# A helical minibinder against spermidine N(1)-acetyltransferase

The starting design is an 80-residue minibinder that lays its second and third helices against the target, a cyanobacterial spermidine N(1)-acetyltransferase. All structures and outcomes described here are computed predictions, and none comes from an experiment.

Target: MASTELALRALERGDLRFIHDQVNNRSVMAYWFEEPYESFDELEELYSRHIHDNAERRFVVENKDKELVGLVELIEIDYIHRRAEFQIIVAPAHQGKGFARFCIHKALDYSFTILNLHKIYLSVAVDNAKALHLYQECGFAEEGHLVGEFFIEGRYRDVKRMYILQEDYLARAQ

Starting binder: DLLAEFAEKLRDVVERMKSMSPEERKAEFDRVIAEYVRVRIEAHAEAEAAGESAEELLKRTKEAYDEITGLLAQQKRLLQ

Backbone model:
């Protein structure tokens, strides 16, 4: 029931104000563009350049009231090796409501059925126990520990690389 | 079958790319990827409208997907 009240749709230019707001919370948009604190004009230019890049798919998540709840991102989409990197951000005002699990499921379903990808992977900071637990519950497994992978808040942070395969996803769904 | 038709077209594209300039090859590869994405989305929409599960669709289209993947790899090698 809760998942039927959320809708995943393609990111559009009209959503860029929402995306820009998330940058101040070190959202996926900061990592998505690799440039924190971008002006709105710079974000519009990046959108225009990337909208035709088939190695990337970006979606926003709406609730029944058309409020933007979050962002789902597939990047580094490789159609030959059939894999992609995944990230999800739930806007701070909508956190703690179970929305992340539904967003993860929608992203995996799109990836494994529409795009027919073989593998989805992601990175989670090693000290983010909540996210690690959530991804494990969704069927992700750890496949690596990346030392000093991201420079965040003045220091290098370690991450866990987690993955899920299409065959395991489809087996869990039925 | 949309994917089988796309695979047929892609065979021809890969052969024609052998005589293209590097710039033409890059543009053609980008065009092919964009079309492939549209074909995937359309195939899924047709299956959904017909009541076919994603698993059923993936099973009956596996050979086309595998062929397309091999052809895309050949096409990408022409870019190098």
């Amino acid at each position: 029931m809760a998942s039927t009240e959320l809708a995943l749709r393609a990111l559009e230019r009209g959503d860029l104000r929402f995306i820009h707001d998330q940058v101040n919370n070190r959202s996926v948009m900061a990592y998505w563009f690799e440039e924190p604190y971008e002006s709105f004009d710079e974000l519009e230019e990046l959108y225009s350049r990337h909208i035709h890049d088939n190695a990337e798919r970006r979606f926003v998540v709406e609730n029944k009231d058309k409020e933007l709840v979050g962002l789902v991102e597939l990047i580094e989409i490789d159609y030959i090796h059939r894999r992609a990197e995944f990230q999800i951000i739930v806007a701070p005002a909508h956190q703690g409501k179970g929305f992340a699990r539904f967003c993860i499921h929608k992203a995996l379903d799109y990836s494994f059925t529409i795009l027919n990808l073989h593998k989805i992977y992601l990175s989670v900071a090693v000290d983010n126990a909540k996210a690690l637990h959530l991804y494990q519950e969704c069927g992700f497994a750890e496949e690596g520990h990346l030392v000093g992978e991201f420079f965040i808040e003045g220091r290098y942070r370690d991450v866990k690389r987690m993955y899920i395969l299409q065959e395991d996803y489809l087996a869990r769904a039925q | 079958d949309l994917l089988a038709e796309f695979a047929e077209k892609l065979r021809d594209v890969v052969e024609r790319m052998k005589s293209m300039s590097p710039e033409e090859r890059k543009a053609e590869f980008d065009r092919v990827i964009a079309e492939y994405v549209r074909v995937r989305i359309e195939a899924h929409a047709e299956a959904e409208a017909a009541g076919e599960s994603a698993e059923e669709l993936l099973k009956r289209t596996k050979e086309a997907y595998d062929e397309i993947t091999g052809l895309l790899a050949q096409q990408k090698r022409l870019l190098q």

On binder helix 2, I33 rests against target N54 and Y79, and V37 also meets Y79. Binder R40 lies along target Y79 and L115 and hydrogen-bonds to the L115 backbone, while H44 covers target T113 and I114. On helix 3, A54 touches target T113, L58 and Y65 meet target N116, and T69, L72 and K76 gather around target I80.

## Target I80 and the helix 2 face

Round 1 tests K76W, replacing a lysine that leans on target I80. The mutation is predicted to weaken binding, and the binder can no longer be placed reliably. A rigid indole may fit poorly where a flexible chain lay, although no dependable structure is available to confirm this.

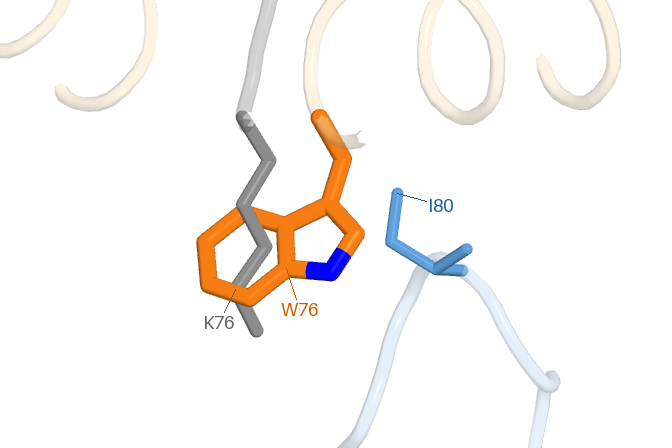
K76W beside target I80, with the old side chain gray, the new one orange and target residues blue. In every panel, a dashed line is a polar contact in that particular model; the text follows the consensus of the predictions, so the two can differ.

Round 2 combines I33V+A73T. In the starting design, I33 contacts target N54 and Y79, whereas A73 only grazes target I80. The pair scores below the start and leaves the binding geometry uncertain. Valine may be too short to reach both partners, or β-branched threonine may strain helix 3; the two effects cannot be separated.

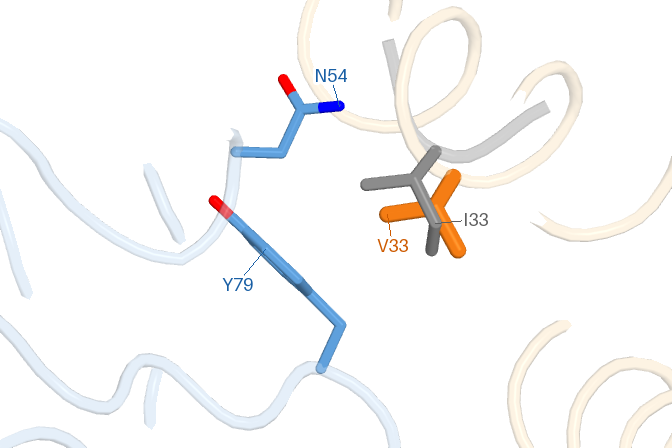
I33V with target N54 and Y79.

In round 3, A34N+A73D puts polar groups in place of two alanines that skim target N54 and I80, respectively. Predicted binding is essentially unchanged. Both new side chains remain at the fringe of the same partners, which suggests that they find room but nothing useful to do. The starting design remains the current lead.

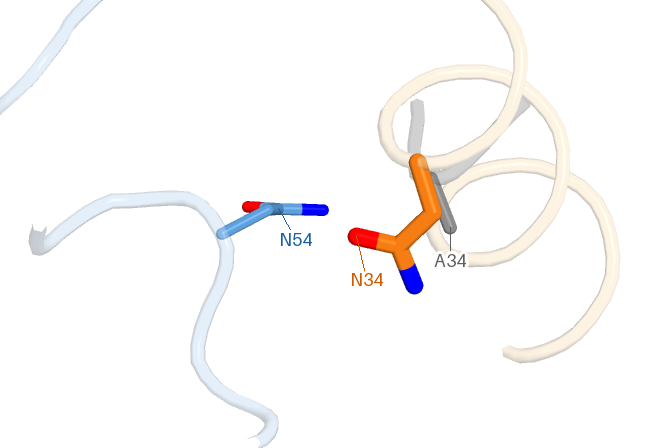
A34N next to target N54.

Round 4 introduces H44R+A73L, changing the histidine over target T113 and I114 and the alanine near target I80. These mutations are predicted to destabilize the complex, and no trustworthy arrangement emerges. A long, charged arginine may be a poor substitute for the compact ring, but the leucine could also be responsible.

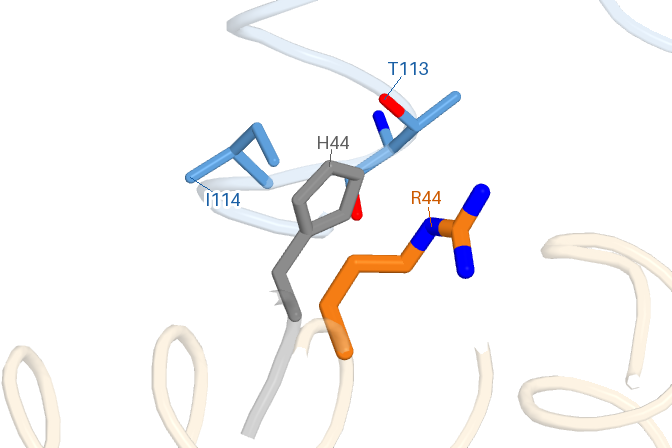
H44R with target T113 and I114.

## Along binder helix 3

Round 5 makes E67Q, at a glutamate with no lasting contact with the target. The variant scores level with the current lead and is set aside. Glutamine does not engage the target either, so the charge here appears to matter little.

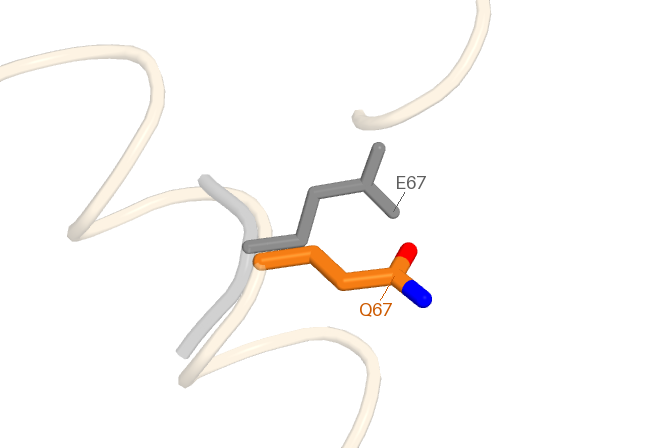
E67Q, with no target residue near enough to draw.

Round 6 tries L72F on a leucine that sits against target I80. The modelled interface is about as good as before, though its contacts shift. The phenylalanine meets target Y79 instead, while binder R40 leaves Y79 and L115 and moves its hydrogen bond to the backbone of target I114. Gains and losses plausibly cancel, and leucine stays.

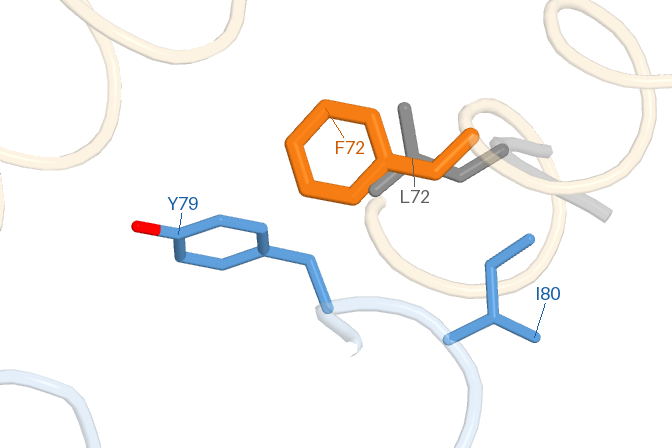
L72F with target Y79 and I80.

Round 7, Y65F, removes the hydroxyl from a ring that contacts target N116. This is predicted to strengthen binding, and the variant becomes the current lead. F65 still lies against N116, and binder R40 loses its contact with target Y79, so the contacts do not explain the gain. One possibility is that the hydroxyl was partly buried without a good hydrogen-bond partner.

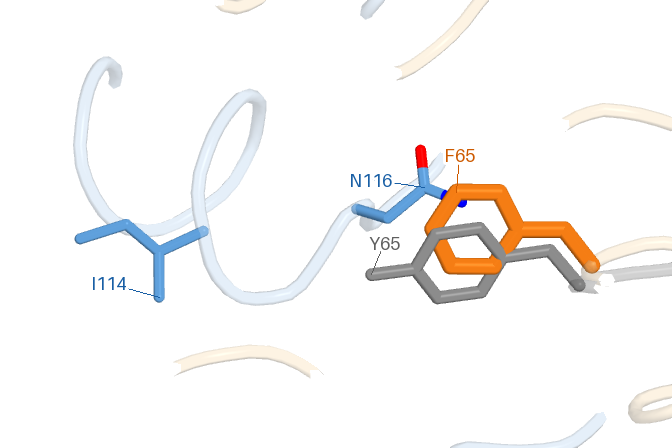
Y65F near target I114 and N116.

Round 8 adds L58F+L72Q to this lead, replacing leucines that touch target N116 and I80, respectively. The modelled interface deteriorates sharply, and the binder's position becomes unclear. Phenylalanine may crowd the region around N116, or polar glutamine may sacrifice a hydrophobic contact that both leucine and phenylalanine can supply at position 72. Neither mutation is kept.

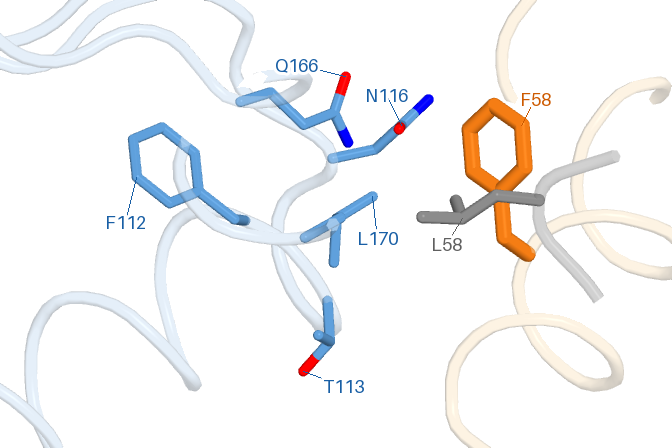
L58F among target F112, T113, N116, Q166 and L170.

## Binder helix 2 and target N54, Y79 and L115

Round 9 tests A34S+R40M. In the current lead, A34 only brushes target N54, and R40 now rests on target N116. The pair is predicted to stabilize the complex greatly, and both mutations join Y65F in the current lead.

S34 forms a hydrogen bond to N54, while M40 settles against target Y79 and L115. Serine offers a hydroxyl at short reach to the asparagine amide, and methionine offers a flexible, uncharged chain to an aromatic and aliphatic surface. Both matches make chemical sense, but because the mutations arrive together, neither can be given the credit alone.

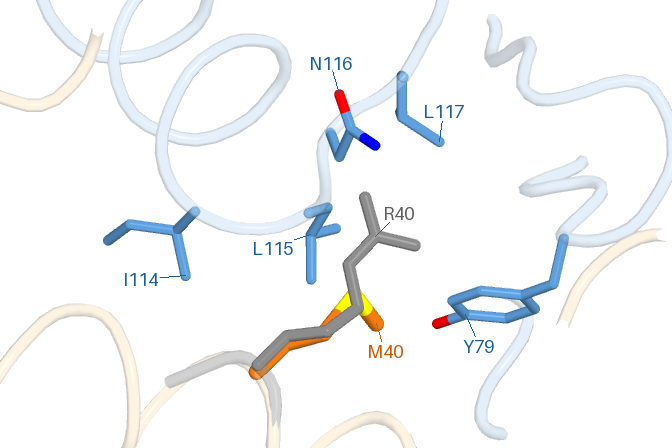
R40M with target Y79, I114, L115, N116 and L117.

Round 10 applies I33L+S34N to the isoleucine touching target N54 and Y79 and the serine bonded to N54. The result scores far below the current lead. L33 keeps both partners, but N34 loses the hydrogen bond and makes only glancing contact, as it did in round 3. The lost bond is a likely cause, although leucine's different branching may contribute.

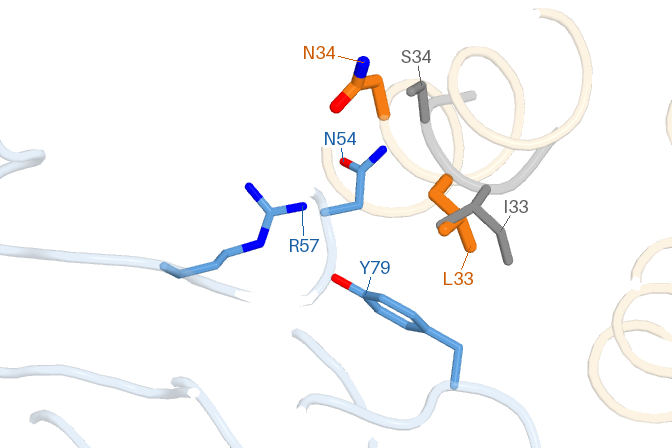
I33L+S34N with target N54, R57 and Y79.

In round 11, R38Q alters a helix 2 arginine that has no consistent partner on the target. Predicted binding holds steady, and the mutation is not carried forward. Glutamine likewise finds no partner, so this position probably lies outside the binding face.

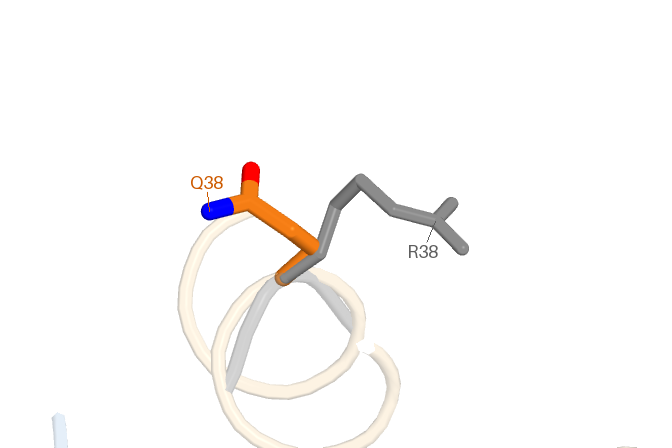
R38Q, with no target residue close enough to be shown.

## The target's C-terminal end

Round 12 makes E55V in binder helix 3, where the glutamate lightly touches target L170 and Q174. The modelled interface improves, and V55 enters the current lead. Valine now nestles against L170. A small hydrophobic side chain probably suits this leucine better than a carboxylate, which is costly to withdraw from water. Because the mutation is made alone, the gain can be assigned to it.

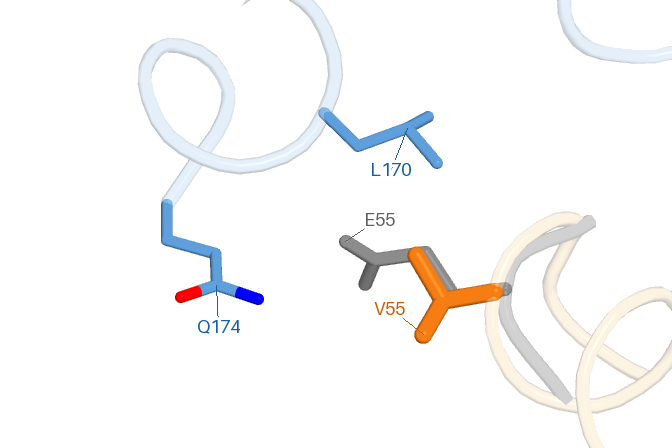
E55V beside target L170 and Q174.

## The surface around target Y79 and I114

Round 13 combines I33W+H44N, enlarging the residue against target N54 and Y79 and shrinking the one against target T113 and I114. Together they are predicted to weaken binding severely, so the lead stands.

W33 hydrogen-bonds to Y79 and contacts both Y79 and L115, while N44 retains only I114. Elsewhere, binder F29 reaches target Y79, binder Y36 bonds to the target I114 backbone, and binder L58 meets target T113. However, target N54 loses its hydrogen bonds to binder S34 and the D30 backbone, and binder V37 parts from target R57. The bulky indole may shift helix 2 away from N54, at a cost that the new contacts do not repay, though the smaller residue at 44 may share the blame.

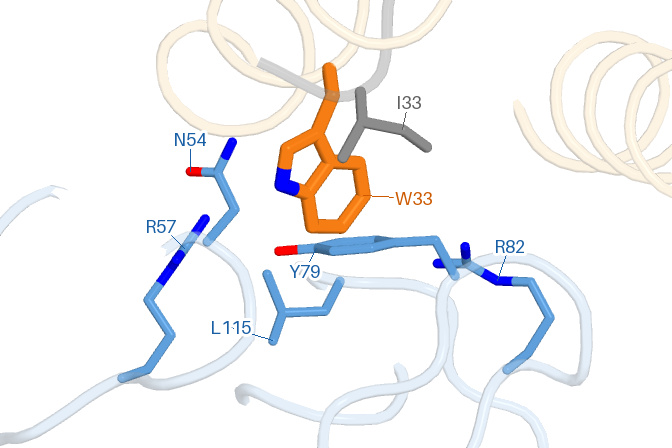
I33W, with the old binder laid onto the new pose, among target N54, R57, Y79, R82 and L115.

Round 14 changes the same positions with I33L+H44I, again starting from contacts with target N54 and Y79 and with target T113 and I114. This variant falls far below the current lead, and its placement on the target is unresolved. Leucine at 33 has now appeared in two large losses, hinting that isoleucine's shape matters. In each case, though, a second mutation could account for the result.

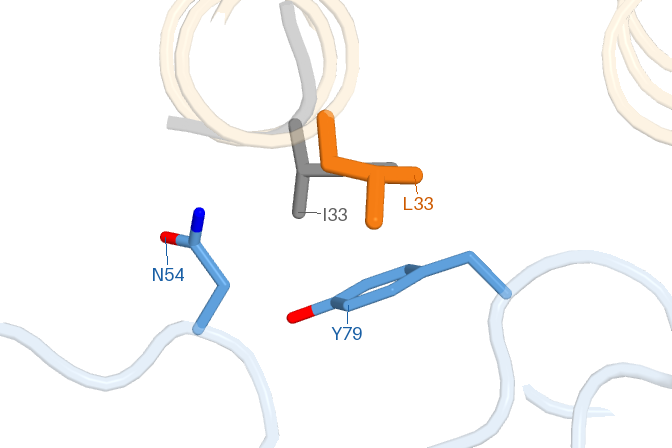
I33L with target N54 and Y79.

Round 15 tests V37W+M40I. Binder V37 lies against target R57 and Y79, and M40 against target Y79 and L115. The modelled interface deteriorates greatly, and both mutations are dropped.

W37 keeps the valine's partners, adds target N54 and L115, and hydrogen-bonds to Y79 and the N54 backbone. Meanwhile, I40 reaches only target I114. The binder's D30 backbone bond to N54 disappears, as do the contacts of binder I41 with target I114 and binder H44 with target T113. Tryptophan may prop the helix away from its other partners, and β-branched isoleucine may lack methionine's reach. A residue can thus gain contacts while the interface as a whole suffers.

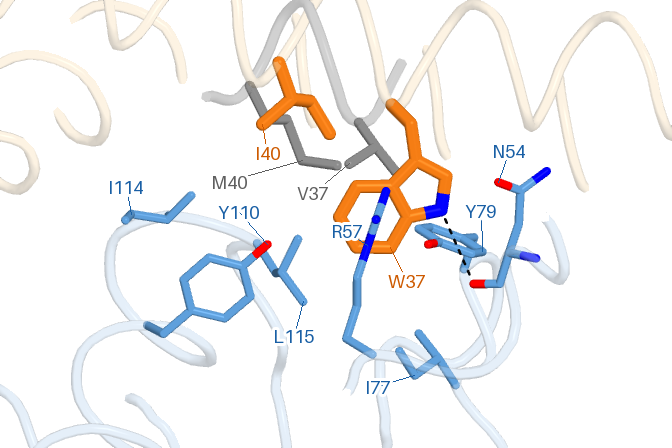
V37W+M40I with target N54, R57, I77, Y79, Y110, I114 and L115.

## The whole interface

The best design carries A34S+R40M+E55V+Y65F. It scores far above the start, and its interface is predicted with confidence.

Final binder: DLLAEFAEKLRDVVERMKSMSPEERKAEFDRVISEYVRVMIEAHAEAEAAGESAVELLKRTKEAFDEITGLLAQQKRLLQ

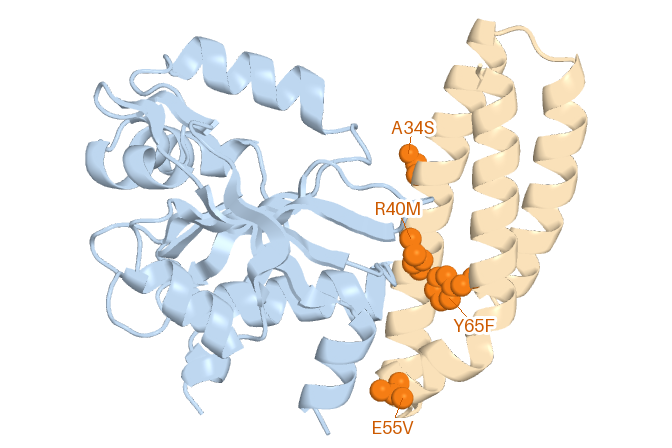
The final complex, with the target pale blue, the binder pale orange and the side chains that differ from the start as orange spheres.

The predictions favor a helix 2 that presents moderately sized hydrophobic residues, I33, V37 and a flexible M40, to target Y79, with M40 also reaching L115. Binder Y36 adds to the Y79 contact. At one end of this strip, the small polar S34 and the D30 backbone hydrogen-bond to target N54. At the other, binder I41 meets target I114, and the H44 ring covers T113 and I114.

On helix 3, the predictions favor small nonpolar residues at 54 and 55 against target T113 and L170, and leucine at 58 with phenylalanine at 65 beside target N116. Binder T69, L72 and K76 remain around target I80, with phenylalanine tolerated at 72. Removing the charge at binder 38 or 67 makes little difference.

The predictions disfavor tryptophan at 76, along with the combinations that put larger aromatics at 33, 37 or 58, make 72 polar, replace I33 or H44, or give up hydrogen bonds to target N54. Those combinations are paired mutations, so they call for caution at each position without establishing which one is responsible.